User: The target is a putative bacterial pterin-4-alpha-carbinolamine dehydratase: MPGRGKRAKAPAKAKAGKSTSGLTGWNKVSGRDAIAKTFVFPDFNQAFSFMGRVAMEAERLGHHPEWRNDYNRVEVTLTTHKVGRVTSRDIAFAKIIDQLAGLA
The starting minibinder is: MSENSKSFLEVLLDAREEVRRLQEENPELLKGKRPVVEIRPYWDPEKDEITFKASIYWLPKNE

Co-folded model of the target and the binder:
Amino acid sequence: MPGRGKRAKAPAKAKAGKSTSGLTGWNKVSGRDAIAKTFVFPDFNQAFSFMGRVAMEAERLGHHPEWRNDYNRVEVTLTTHKVGRVTSRDIAFAKIIDQLAGLA
Amino acid sequence: MSENSKSFLEVLLDAREEVRRLQEENPELLKGKRPVVEIRPYWDPEKDEITFKASIYWLPKNE
Repeated sequence: MPGRGKRAKAPAKAKAGKSTSGLTGWNKVSGRDAIAKTFVFPDFNQAFSFMGRVAMEAERLGHHPEWRNDYNRVEVTLTTHKVGRVTSRDIAFAKIIDQLAGLA
Repeated sequence: MSENSKSFLEVLLDAREEVRRLQEENPELLKGKRPVVEIRPYWDPEKDEITFKASIYWLPKNE
């Protein structure tokens, strides 16, 4: 027997707890329904390569970030502009962008 | 007729080319400056199109 035997709730909710674990370093933007993360690279060429990869994914997905590039830094802001809020599309794109940052 | 309905990637590449051109054409004016590029999408509900605006700012390298 389990030590406490009160786990009936965990099976129904175990999947929901995973959705936030993929978003490390993404923060809510003050005063907006948006999330943002700043990516820092060793130099401009790597930052620009990252931006190009994000731009290609944005075109393929039909979903586009706001961003600001300052030499080796890229601040990416995500929200669904048509509705003015963060949606599951923004969360999915944030995960893709994190992966692309590993390839810069 | 034709508006410049550029893709997000085209706007990014155009902004990069503009930075490069300005640095090449104005080396003394931009000495000690770094470019900061911002790109933002805009939804036009009348045309149901997304357009993009790039802005280039020249800031001192120490800031």
Where do they meet?

Advisor: The binder's first helix lies against target F48, M51, A55 and W67. Its first strand pairs with the target strand at W67 and N69, and salt bridges reach target R68, D70 and K82. All structures and effects on binding here are computed, not measured: they reflect how a structure prediction model judges the interface.

User: What does S7->R + P41->Q do in the first round?

Advisor: The predicted effect is negative. Binder R7 rests against target E59, which serine only grazes. On the binder strand, Q41 hydrogen bonds to target H81 and the H64 backbone but loses proline's contacts with P65 and E66. The new bonds may not repay the loss of a rigid ring, though either change could be responsible.

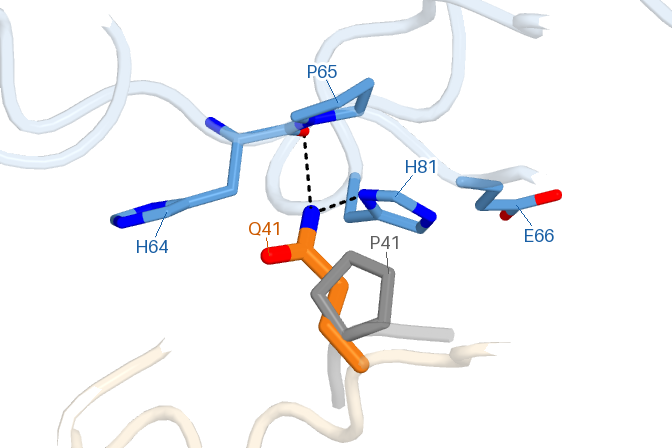
P41->Q beside target H64, P65, E66 and H81, with the old side chain gray, the new one orange and the target blue. Dashes in these pictures mark polar contacts in a single prediction; the text goes by what most predictions agree on, which may be fewer bonds.

User: And L12->R + V37->I?

Advisor: Predicted affinity falls sharply, and no reliable binding arrangement emerges. Binder L12 normally nestles among target F48, M51 and W67, while V37 pairs with N69 through its backbone. Placing a charge in that greasy patch is the likelier problem.

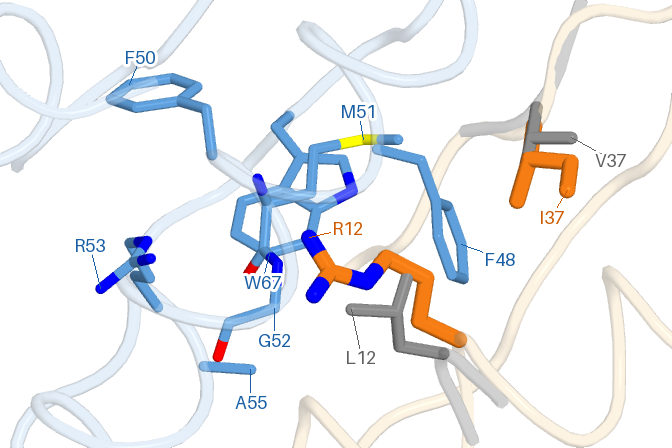
L12->R + V37->I laid onto the earlier pose, near target F48, M51, A55 and W67.

User: What about L13->E + E38->P?

Advisor: This is a far poorer predicted binder, with no trustworthy placement. The changes remove a leucine from target F48 and a salt bridge to target R68. Glutamate suits an aromatic face badly, and proline can distort a strand, so both are suspects.

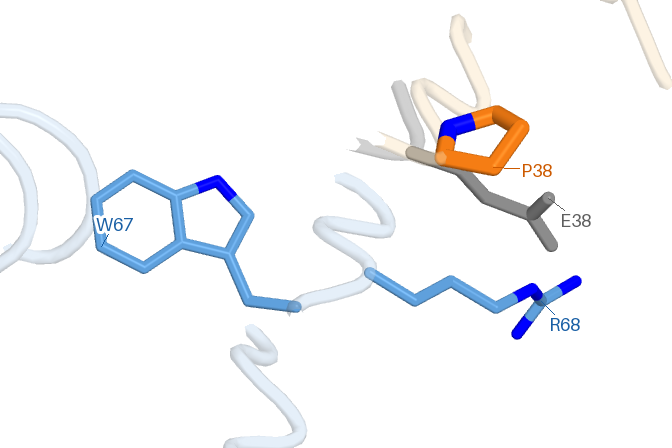
E38->P laid onto the earlier pose, beside target W67 and R68.

User: L12->V + R34->I?

Advisor: The pair is computed to be unfavorable. The shorter valine touches target F48 but no longer M51 or W67, and isoleucine gives up the binder strand's salt bridge to target D70. Either loss could matter.

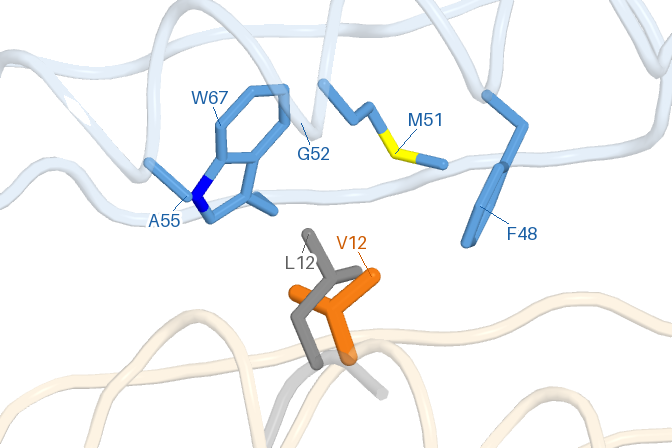
L12->V facing target F48, M51, G52, A55 and W67.

User: How does R34->H + V36->T fare?

Advisor: It is predicted to destabilize the complex severely, leaving the binder's position uncertain. Histidine is shorter than arginine and mostly neutral, so it probably cannot keep the salt bridge to target D70. Threonine adds polarity where valine lies against target R68 and D70.

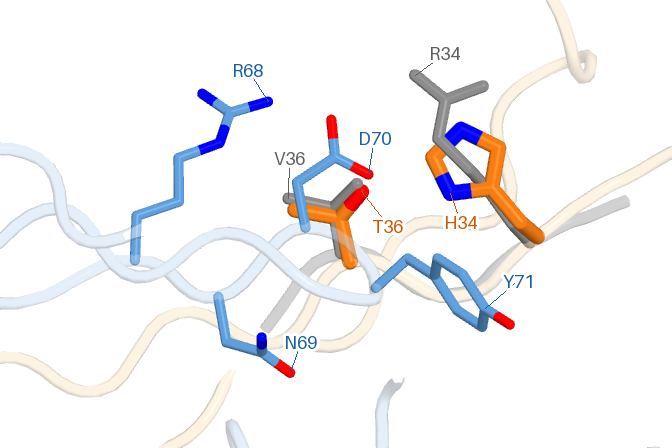
R34->H + V36->T near target R68, N69, D70 and Y71.

User: And S7->Y + L12->V?

Advisor: Predicted affinity falls. Binder Y7 finds no lasting partner, and V12 again reaches only target F48. A backbone hydrogen bond appears between binder P35 and target Y71, apparently without compensating. The starting design remains the current lead.

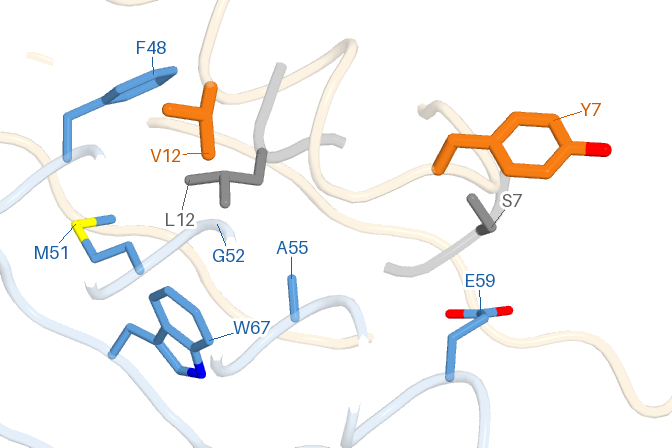
S7->Y + L12->V near target F48, M51, A55, E59 and W67.

User: What happens with N26->Y + I39->A?

Advisor: The variant is a better predicted binder and becomes the current lead. Binder position 26, in a loop, has no stable target contact before or after. A39 keeps the backbone hydrogen bond to target W67 but loses isoleucine's side-chain packing there, and binder P41 leaves target P65. Lost contacts do not explain a gain, though a smaller side chain might let the strands settle together.

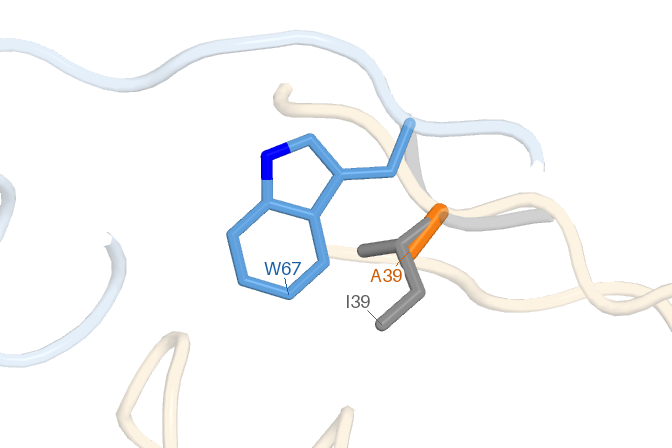
I39->A beside target W67.

User: What about S7->T + A39->I?

Advisor: The predicted effect is negative. In the current lead, binder S7 hydrogen bonds to target E59, which threonine only brushes. Isoleucine regains its packing on target W67 and binder P41 returns to P65, but binder L12 loses W67 and E38 loses its packing on R68. This fits crowding at position 39, although the change at 7 prevents a clean test.

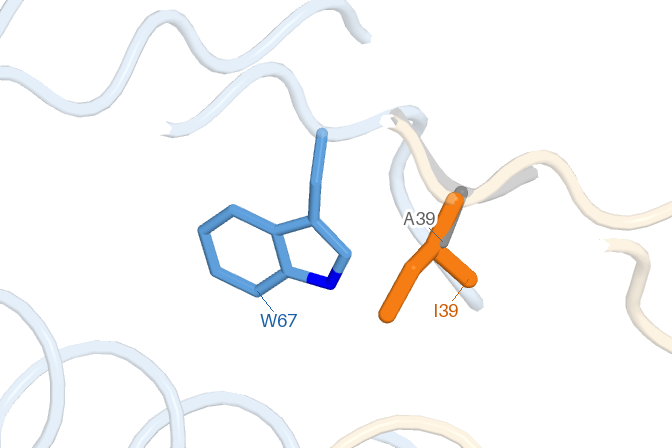
A39->I beside target W67.

User: F8->Y + V37->I?

Advisor: Predicted affinity is essentially unchanged, so the current lead stays. On the binder helix, Y8 loses target A55 but adds hydrogen bonds to W67 and the P65 backbone. I37 keeps its strand pairing and reaches target F44, while binder R16 bonds to N45. Since I37 is tolerated here, L12->R looks more responsible for the drop in round two.

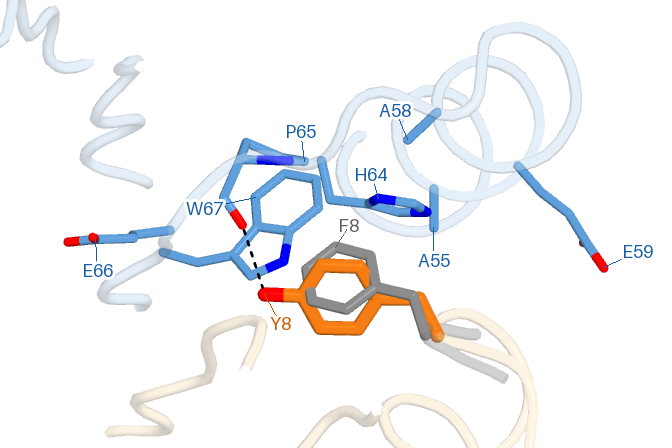
F8->Y among target A55, E59, H64, P65 and W67.

User: And L9->F + R40->L?

Advisor: These are computed to be strongly unfavorable. Binder position 9 switches from target A55 to F48, and L40 loses arginine's salt bridge to target E66. Binder F8 leaves target H64 and P65, and L12 leaves W67. That suggests a displaced helix, which a few new contacts along the strands fail to offset.

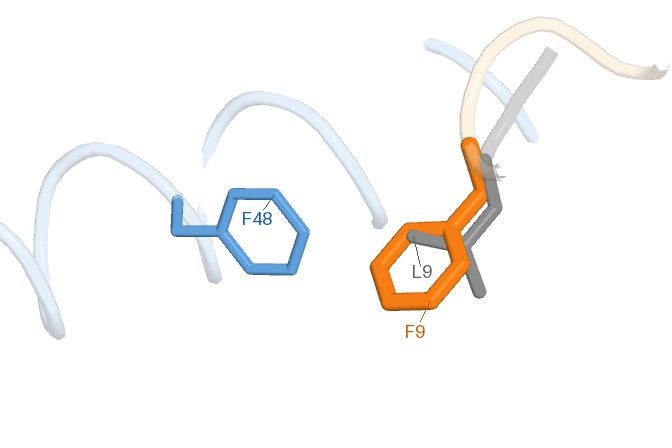
L9->F near target F48, with the old binder laid onto the new pose.

User: What does R16->Y + R40->K do?

Advisor: The predicted effect is neutral, and neither change is kept. Binder Y16 retains target F44 and F48, adds M51 and hydrogen bonds to N69, while binder L12 loses F48 and M51. One helix residue seems to take over from another. K40 stays positive and touches target E66, though without the salt bridge.

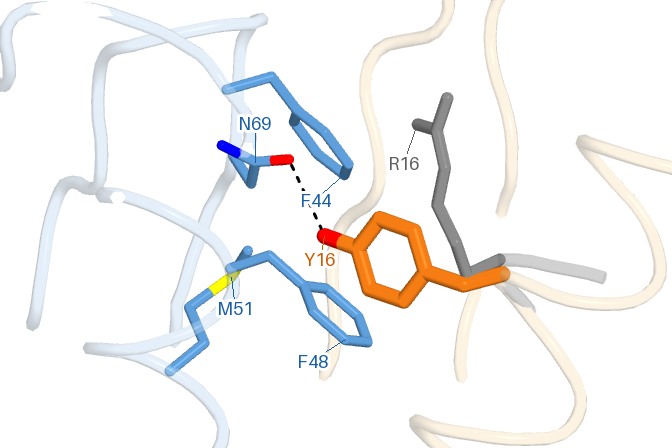
R16->Y beside target F44, F48, M51 and N69.

User: L12->I + D48->M?

Advisor: This is a poorer predicted binder. Isoleucine, branching close to the backbone, touches target F48 and W67 but misses M51. On the binder's second strand, methionine cannot replace aspartate's salt bridge to target K82. Both losses may contribute.

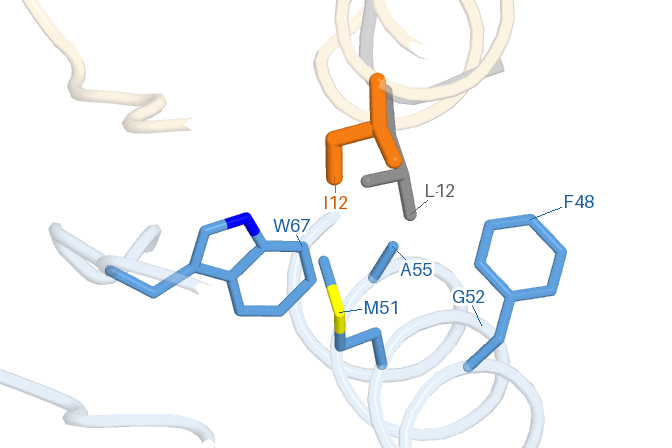
L12->I facing target F48, M51, G52, A55 and W67.

User: And L12->I + R40->H?

Advisor: Predicted affinity drops steeply. Binder I12 now reaches only target F48, and H40 makes a hydrogen bond to target E66 in place of a salt bridge. Both leucine and histidine at 40 accompany large losses while lysine does not, hinting that positive charge matters there.

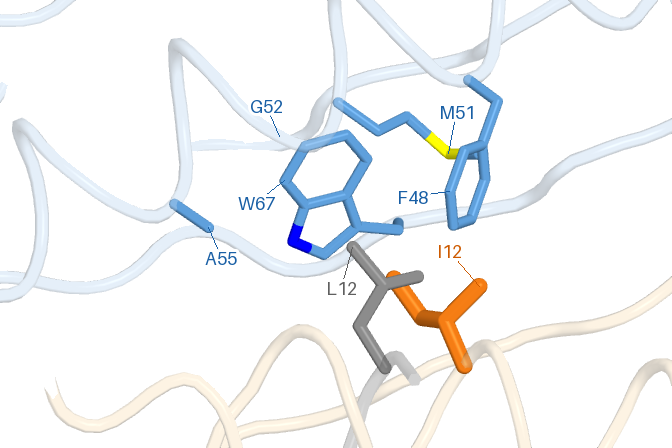
L12->I, from the variant with R40->H, near target F48, M51 and W67.

User: How about L9->I + E38->Q?

Advisor: The pair is predicted to destabilize the complex. Binder I9 adds target M56 and E59 to its A55 contact. Q38 still lies against target R68 but has no charge for a salt bridge, which may outweigh the extra packing.

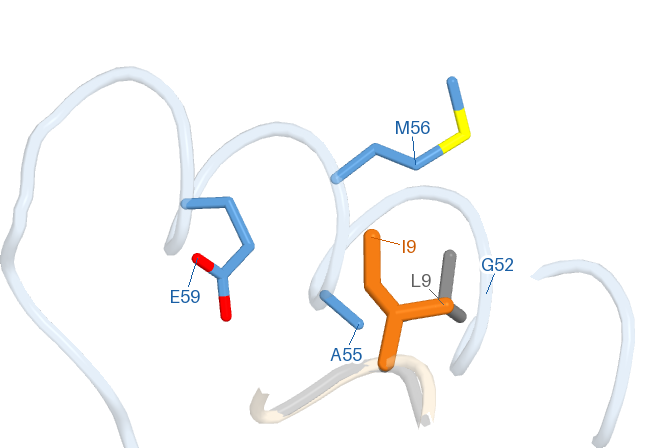
L9->I beside target G52, A55, M56 and E59.

User: What of F8->E + V36->I?

Advisor: Predicted affinity rises, making this the current lead. Binder E8 trades aromatic packing on target H64, P65 and W67 for hydrogen bonds to H64 and W67. It keeps A55 and bonds through its backbone to E59, despite their like charges. The ring NH groups of histidine and tryptophan are plausible partners for a carboxylate. Binder I36 covers target R68 and D70 as valine does, and A39 now touches W67. Neither change can take the credit alone.

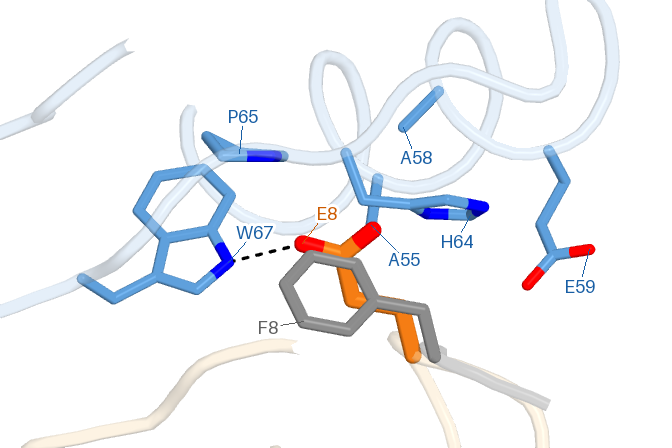
F8->E among target A55, E59, H64, P65 and W67.

User: And R20->H + Y42->V?

Advisor: The predicted effect is negative. Neither binder position holds a lasting target contact before or after, and binder R40 merely moves away from the like-charged target R32. The contacts do not explain this result; the binder's own helix or strand may be affected.

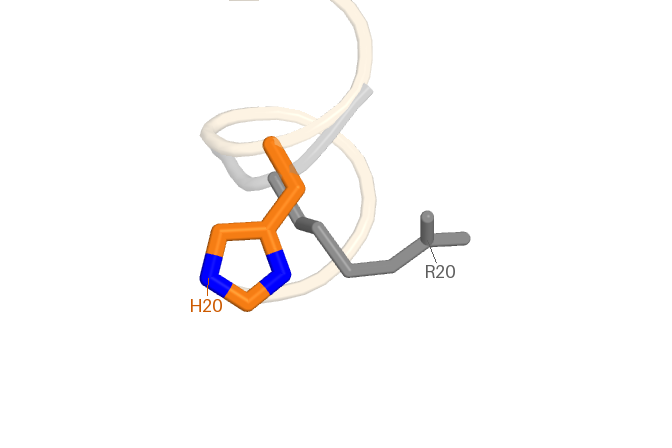
R20->H, with no target residue close enough to be drawn.

User: L13->R + K61->N?

Advisor: This is computed to be highly unfavorable, with no dependable bound arrangement. Binder K61 lies in a loop without a stable target partner, whereas L13 covers target F48. As with glutamate earlier, a charge at 13 is the likelier cause.

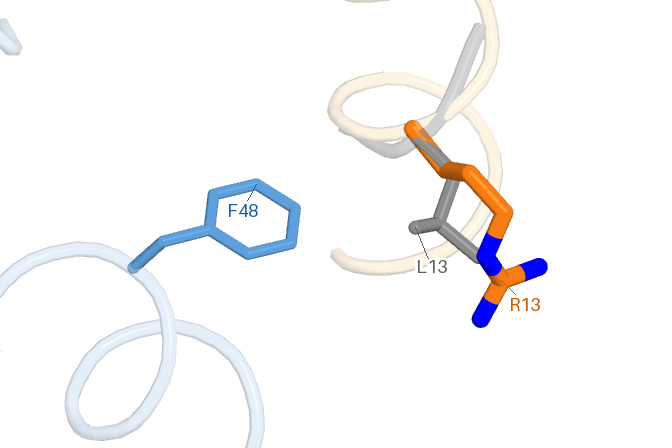
L13->R laid onto the earlier pose, beside target F48.

User: Which design comes out best?

Advisor: The one carrying F8->E + N26->Y + V36->I + I39->A. It is a far better predicted binder than the start, and its interface is modelled with confidence.
Its sequence is: MSENSKSELEVLLDAREEVRRLQEEYPELLKGKRPIVEARPYWDPEKDEITFKASIYWLPKNE

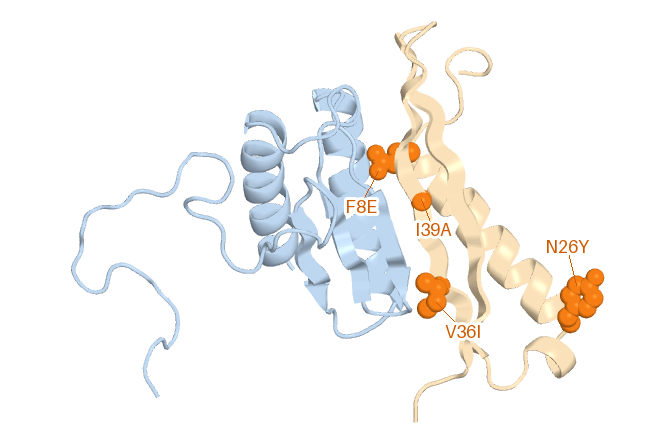
The final complex, with the target pale blue, the binder pale orange and the changed side chains as orange spheres.

User: What does this target want from a binder?

Advisor: The predictions favor a helix covering the hydrophobic patch and a strand pairing with target W67 and N69, though changes come in pairs, so individual preferences are inferences. On the binder helix, leucines at 12 and 13 suit target F48, with 12 also reaching M51 and W67. R16 covers target F44 and F48, and position 8 can be polar, with glutamate bonding to target H64 and W67.

Along the binder strand, the favored pattern is a branched hydrophobic residue at 36, backbone pairing at 37 and 39, a small side chain at 39, and proline at 41 against target H64 and H81. Complementary charges line the interface: binder R34 with target D70, E38 with R68, R40 with E66, and D48 with K82.

The predictions disfavor variants with charges at binder positions 12 or 13, valine or isoleucine at 12, phenylalanine at 9, proline at 38, or uncharged replacements for those four salt-bridging residues.